Target, a secretion system C-terminal sorting domain-containing protein from a Crocinitomicaceae bacterium (possibly one domain of it): MSRIFLSSILMFLSLSVQAQFFVTPTDSIHETIYADSTISIFQIDLINETTDSLNLTWKLIEEEVVEGWDYNLCDLGECYVGVPNSSEMQTFSSGEAGFLKMLVNPLSIEGYGFWHFWVYPTGDEDNFVNLYFSVIASRTDGVLDVERETLVYPNPASNQIFISTNDLQSVQLFSLNGSLISELKSQSGVFDISAYQTGIYFLVLQNASGISTRKLVIK

Starting design, a 94-residue minibinder: MTKEELRKINKEVQEIIFKYVKDGTFEEILEEVKKFLKEKGIPEDEKEFIKLMIIAEIILYGLLDFDGKNKEKFAKSLIKMGDEKLEKWLKEEE

Here is the predicted structure of the unmutated complex.
Amino acid sequence: MSRIFLSSILMFLSLSVQAQFFVTPTDSIHETIYADSTISIFQIDLINETTDSLNLTWKLIEEEVVEGWDYNLCDLGECYVGVPNSSEMQTFSSGEAGFLKMLVNPLSIEGYGFWHFWVYPTGDEDNFVNLYFSVIASRTDGVLDVERETLVYPNPASNQIFISTNDLQSVQLFSLNGSLISELKSQSGVFDISAYQTGIYFLVLQNASGISTRKLVIK
Amino acid sequence: MTKEELRKINKEVQEIIFKYVKDGTFEEILEEVKKFLKEKGIPEDEKEFIKLMIIAEIILYGLLDFDGKNKEKFAKSLIKMGDEKLEKWLKEEE
Repeated sequence: MSRIFLSSILMFLSLSVQAQFFVTPTDSIHETIYADSTISIFQIDLINETTDSLNLTWKLIEEEVVEGWDYNLCDLGECYVGVPNSSEMQTFSSGEAGFLKMLVNPLSIEGYGFWHFWVYPTGDEDNFVNLYFSVIASRTDGVLDVERETLVYPNPASNQIFISTNDLQSVQLFSLNGSLISELKSQSGVFDISAYQTGIYFLVLQNASGISTRKLVIK
Repeated sequence: MTKEELRKINKEVQEIIFKYVKDGTFEEILEEVKKFLKEKGIPEDEKEFIKLMIIAEIILYGLLDFDGKNKEKFAKSLIKMGDEKLEKWLKEEE
């Protein structure tokens, strides 16, 4: 029996053990709401796929919300004013779900909210998954225009951005001087900008409709 | 209206929610809260009405949606969160 065969068996077993919970319906919520709407609720469930009880911790990695919005995070166990830095959920049984739930009230203020979390088995931070909540609020009389616009958010941003547009072909990052810095690549719909210094930049976006330019502030 | 009066009204709203949450719908209970606020002389277009209704909505949604164990601890968390939201708003006003 070869060392390759034993290593393949161990690798399959290790990968199976690492999948302790299932993220549903998605790891990244992107929603547009009316700025005049009442409370809007966005939920990501974390289904325990082990045969044992599961305890999860979440950690806020990045938050960018337009001033004046009212919002709350609830998990399996507590609801918070805004979003704290981290918390541990209640323990839940095999086949049951933990969750992160964002409750958002834009209070007639157009803009966006963006939250990036790590979620991991308590005590095992290196085994995290990324969760994202992205919410755009528009006034009722302007909501239809959102479908036609290319949106870049959050802005300002620290580590990551989303670009909402159809058939995005390329994303180029330029300095204020007009020099090309890099072509950005998507990973799971997210563009990593963590390598760039604080400053004002331009994005040049090419999609099926043509070329557009957006100002990006990296903080 | 004084901050102490608003704290008392917020507590009374919580009492309305807990009184009816076993038998009422989300909409029925919120209508009772609205009626109570109007009877207290707070019209729907005042900022106090809007803030108190936001707190009430979050508490009520949490109570109706929660299906985990330790329901009493979760209810206490909702009350604490609601009190904290009111205090944050009152600090921002002055």

The site lies mostly on target strands, where hydrophobic Ile41, Cys79, Val81 and Leu103 mix with charged Asp70, Glu78 and Lys101. The binder faces it with helices 3 and 4, and every mutation is in the binder. All structures and effects on binding here come from computation, with no experiment behind them.

## Alanine at 62

What does p.Gly62Ala do in helix 3, where glycine makes no steady target contact?

Prediction: The mutant ranks higher and becomes the working design. Ala62 grazes target Leu103, and alanine's greater preference for helices may also help.

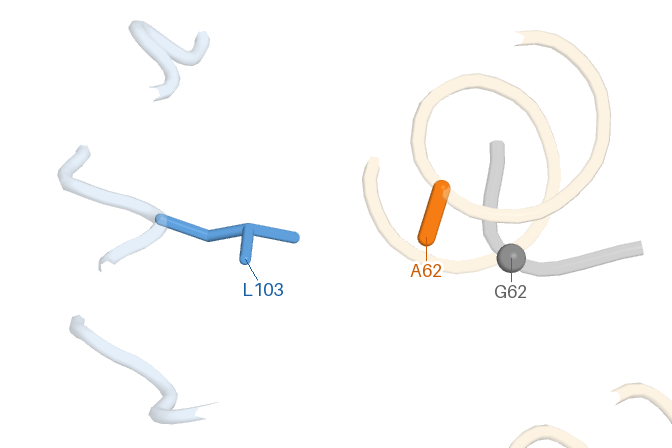
The p.Gly62Ala mutation beside target Leu103, with old side chains gray, new ones orange and target residues blue. In every panel, a dashed line is a polar contact in that particular model; the discussion ignores those that don't recur across predictions.

## Proline at 62

Ala62 lightly touches target Leu103. What follows from p.Ala62Pro?

Prediction: Predicted binding is far weaker, and Ala62 stays. No reliable pose emerges. Proline lacks a backbone amide hydrogen and probably disrupts helix 3.

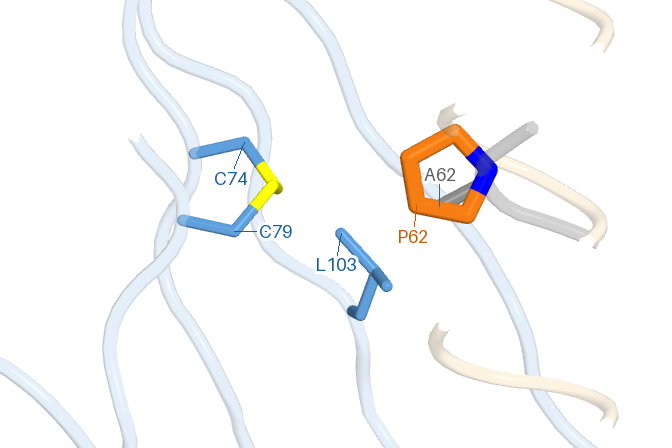
The p.Ala62Pro mutation with target Cys74, Cys79 and Leu103.

## Tyrosine at 66

How does p.Phe66Tyr affect a loop residue that only brushes target Phe99?

Prediction: The ranking is essentially unchanged, so Phe66 remains. Tyrosine packs against Phe99 and hydrogen-bonds to the backbone of target Leu76, while binder Met81 reaches target Asn72. Added contacts need not bring a net gain.

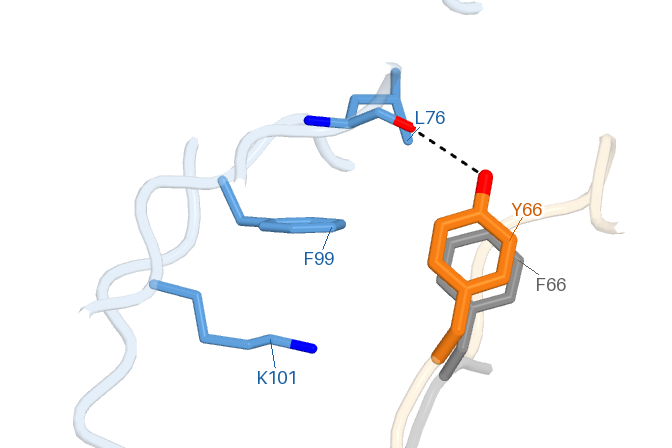
The p.Phe66Tyr mutation with target Leu76, Phe99 and Lys101.

## Lysine at 61

Tyr61 in helix 3 rests against target Ile39 and Ile41. What happens with p.Tyr61Lys?

Prediction: Predicted affinity rises sharply, and the mutation joins the working design. Lys61 packs against Ile41 alone in this model, so contacts do not explain the gain. A flexible chain may fit more easily than a bulky ring.

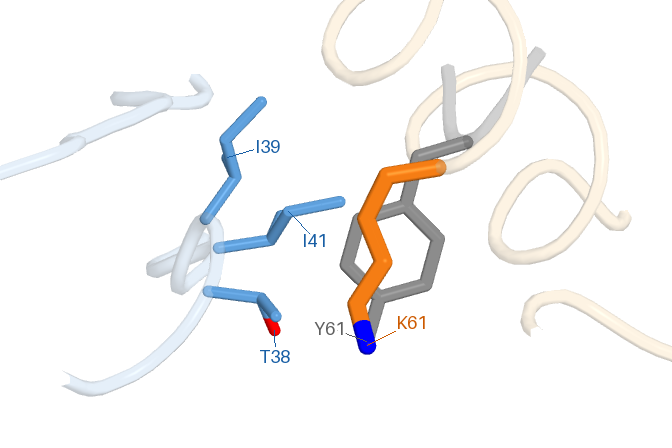
The p.Tyr61Lys mutation with target Thr38, Ile39 and Ile41.

## Methionine at 85

Lys85 in helix 4 forms a salt bridge with target Asp70 and lies against target Val81. What does p.Lys85Met do?

Prediction: It is predicted to destabilize the complex greatly and is dropped. Methionine keeps the Val81 contact, and binder Ile58 picks up target Asn72, but the salt bridge disappears. The lost charge is the likely cause.

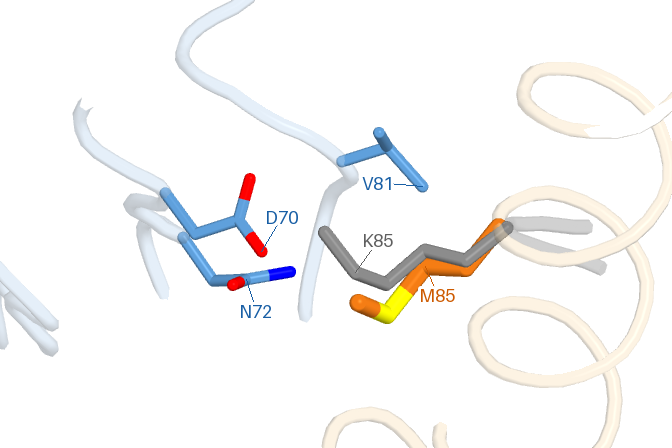
The p.Lys85Met mutation with target Asp70, Asn72 and Val81.

## Alanine at 78

How does p.Leu78Ala fare, given that this helix 4 leucine packs against target Cys79?

Prediction: The mutant ranks far lower, and Leu78 is retained. Alanine has no steady target contact and seems too short to cover Cys79. New contacts from binder Ile58 to target Asn72 and Leu103 do not compensate.

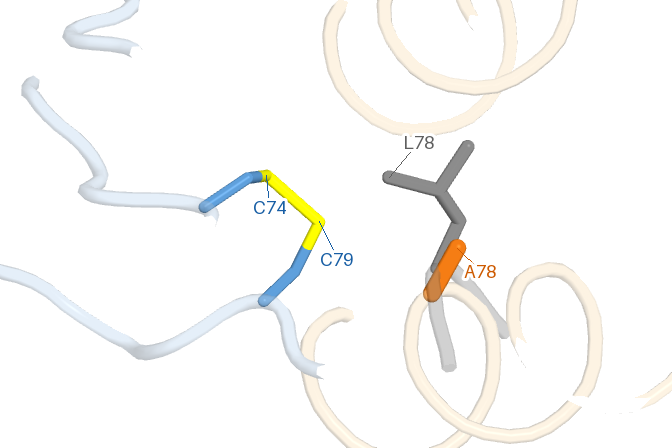
The p.Leu78Ala mutation with target Cys74 and Cys79.

## Asparagine at 77

Ser77 in helix 4 sits against target Glu78 and hydrogen-bonds to the backbone of target Cys79. What comes of p.Ser77Asn?

Prediction: Predicted affinity falls steeply, so serine stays. Asparagine touches Cys79 but loses the hydrogen bond. Binder Phe74 gains contacts with target Phe99 and Lys101, and binder Glu84 nears the like-charged target Glu78, suggesting that the larger side chain shifts the helix.

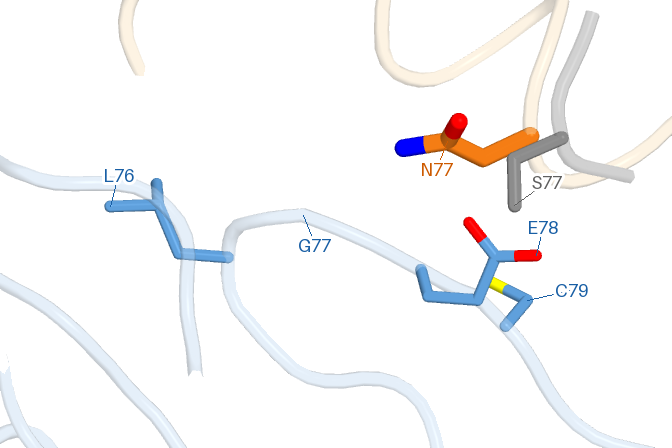
The p.Ser77Asn mutation with target Leu76, Gly77, Glu78 and Cys79.

## Serine at 69

What is the effect of p.Lys69Ser, at a loop lysine that packs and forms a salt bridge with target Glu96?

Prediction: Predicted binding is about the same, and the working design keeps Lys69. Serine makes no steady target contact. The bridge appears dispensable, perhaps because water competes for both charges.

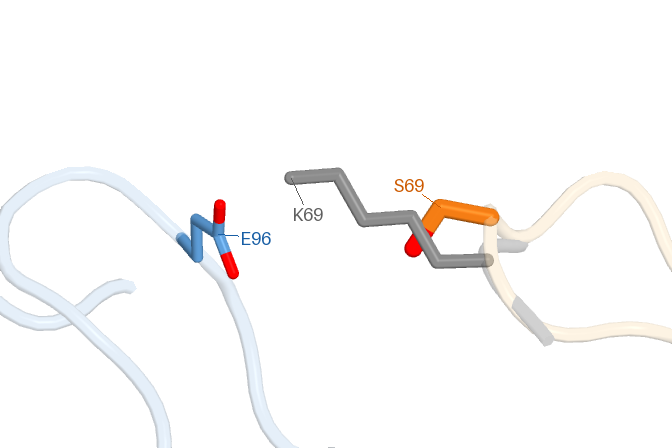
The p.Lys69Ser mutation with target Glu96.

## Glutamate at 65

Asp65 in helix 3 touches target Ile41 and forms a salt bridge with target Lys101. How does p.Asp65Glu compare?

Prediction: It ranks much lower and is set aside. Glutamate still meets Ile41 but loses the bridge. Its extra methylene probably misplaces the charge.

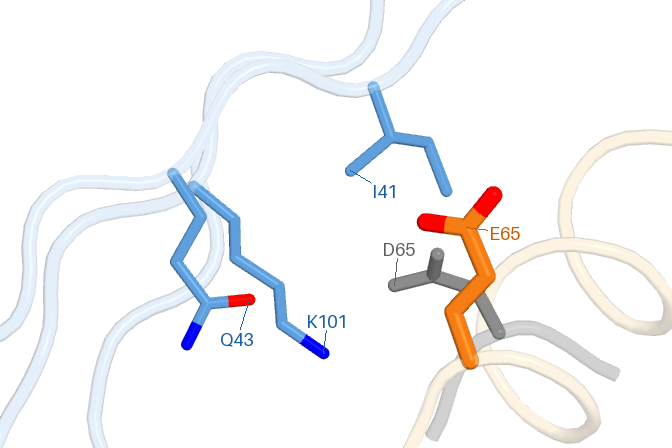
The p.Asp65Glu mutation with target Ile41, Gln43 and Lys101.

## Glutamine at 85

What does p.Lys85Gln do at the lysine that pairs with target Asp70 and touches target Val81?

Prediction: Predicted binding is much weaker, leaving Lys85 in place. The model gives no dependable pose. Glutamine is polar but neutral, which again points to a need for charge.

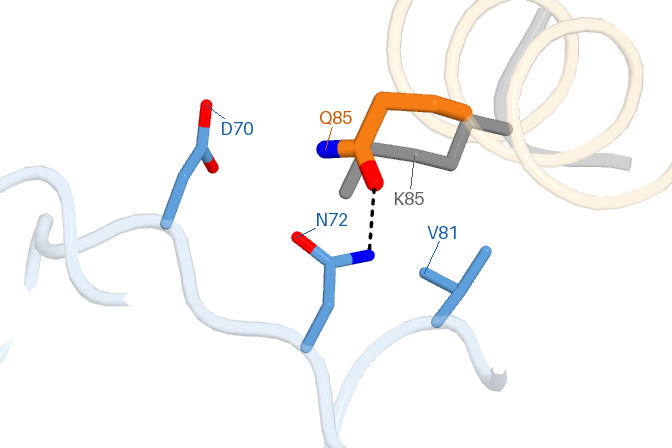
The p.Lys85Gln mutation with target Asp70, Asn72 and Val81.

## Threonine at 77

Ser77 contacts target Glu78 and bonds to the target's Cys79 backbone. What happens with p.Ser77Thr?

Prediction: The mutation is predicted to destabilize the complex severely and is discarded. The binder cannot be placed with confidence. Threonine keeps a hydroxyl but, like asparagine, may be too bulky here.

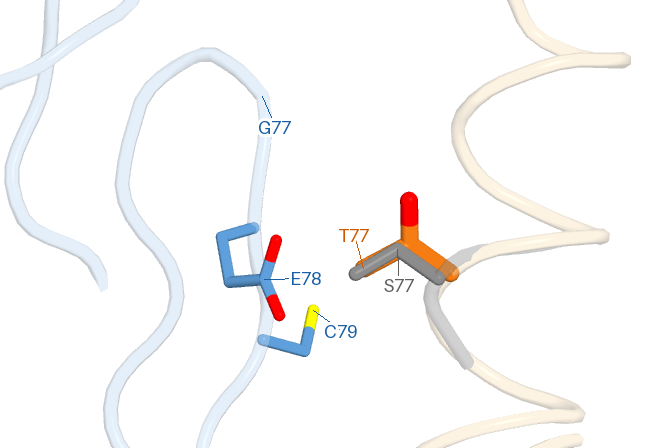
The p.Ser77Thr mutation laid onto the earlier design's pose, with target Gly77, Glu78 and Cys79.

## Valine at 85

How does p.Lys85Val fare in place of the lysine bridging to target Asp70 beside target Val81?

Prediction: Predicted affinity falls heavily, and lysine is kept. The pose is uncertain. Valine has neither the charge nor the reach to pair with Asp70, which plausibly accounts for the loss.

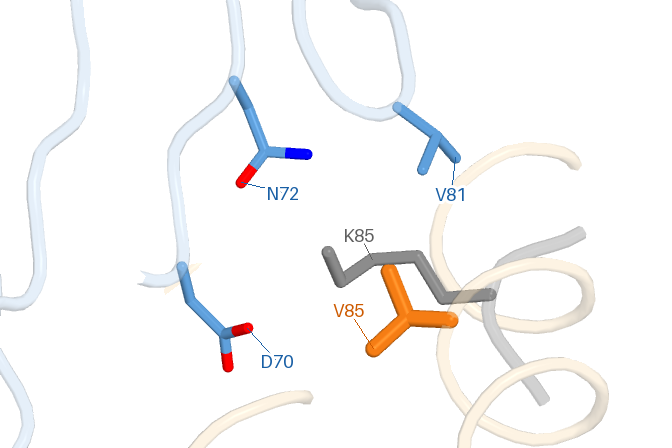
The p.Lys85Val mutation with target Asp70, Asn72 and Val81.

## Leucine at 58

In the working design, Ile58 of helix 3 packs against target Ile39. What does p.Ile58Leu change?

Prediction: Predicted binding is stronger, and the mutation is carried forward. Leucine contacts both Ile39 and target Leu103. Branching farther from the backbone may let it span this hydrophobic patch better.

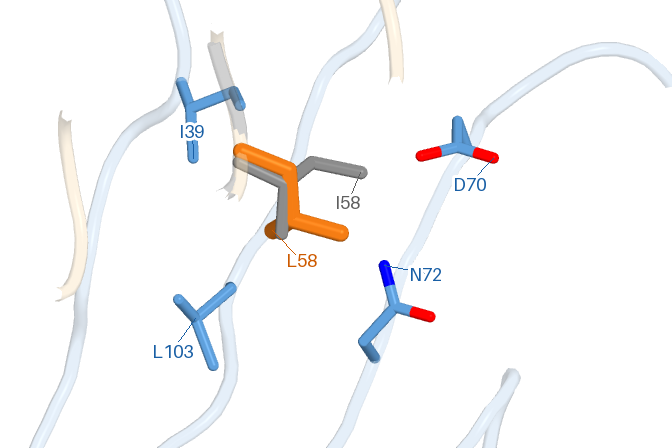
The p.Ile58Leu mutation with target Ile39, Asp70, Asn72 and Leu103.

## Methionine at 85, with Leu58

Lys85 now bridges to target Asp70, hydrogen-bonds to target Asn72, and packs against Asn72 and target Val81. What does p.Lys85Met do in this setting?

Prediction: The mutant ranks far lower and is not adopted. No trustworthy pose is found. Methionine presumably cannot replace lysine's polar interactions.

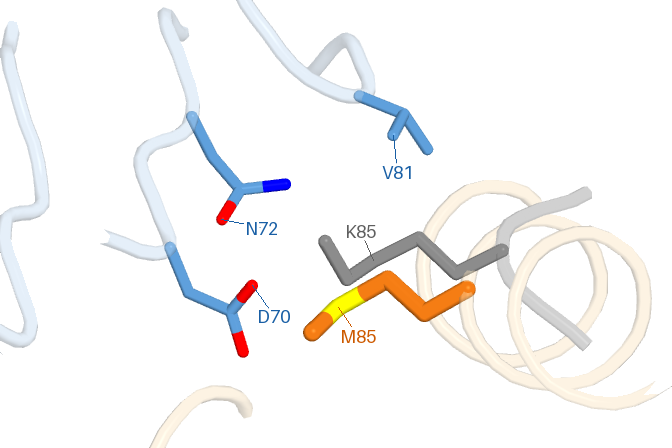
The p.Lys85Met mutation with target Asp70, Asn72 and Val81.

## Alanine at 78, with Leu58

Leu78 still rests on target Cys79. How does p.Leu78Ala fare here?

Prediction: Predicted affinity falls, though less steeply than before, and leucine stays. Alanine only skims Cys79, again suggesting that hydrophobic bulk matters.

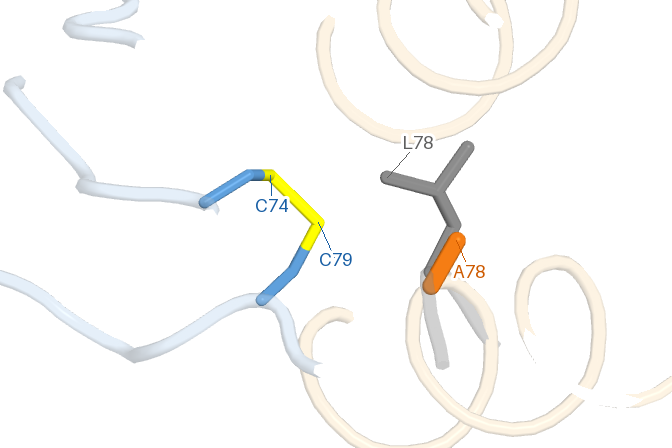
The p.Leu78Ala mutation with target Cys74 and Cys79.

## What the target wants

The best design carries p.Ile58Leu/p.Tyr61Lys/p.Gly62Ala and ranks far higher than the start, with a confidently modelled interface.

Final sequence: MTKEELRKINKEVQEIIFKYVKDGTFEEILEEVKKFLKEKGIPEDEKEFIKLMIIAELILKALLDFDGKNKEKFAKSLIKMGDEKLEKWLKEEE

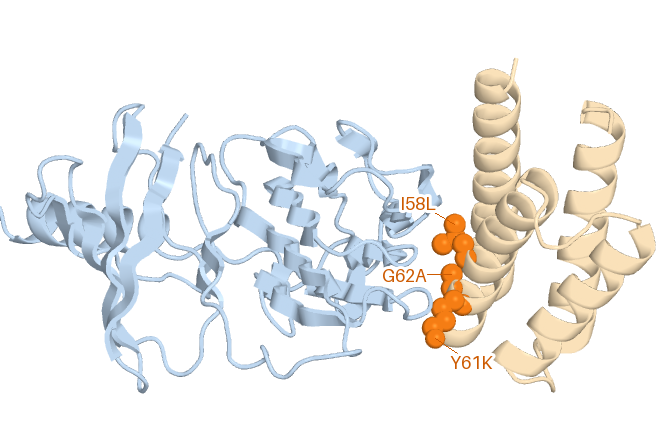
The final complex, with the target pale blue, the binder pale orange and side chains that differ from the start as orange spheres.

On binder helix 3, the predictions favor leucine at 58 against target Ile39 and Leu103, lysine over tyrosine at 61 beside target Ile39 and Ile41, and alanine at 62. Aspartate at 65 has the length to pair with target Lys101.

On helix 4, they favor a small serine at 77 bonding to the target's Cys79 backbone, leucine at 78 covering Cys79, and lysine at 85 pairing with target Asp70. Binder Phe74 and Met81 also pack around Cys79, though neither is mutated here.

Binder loop positions 66 and 69 tolerate the mutations tried. The predictions argue against proline at 62, a longer acid at 65, extra bulk at 77, a shortened side chain at 78 and a neutral residue at 85.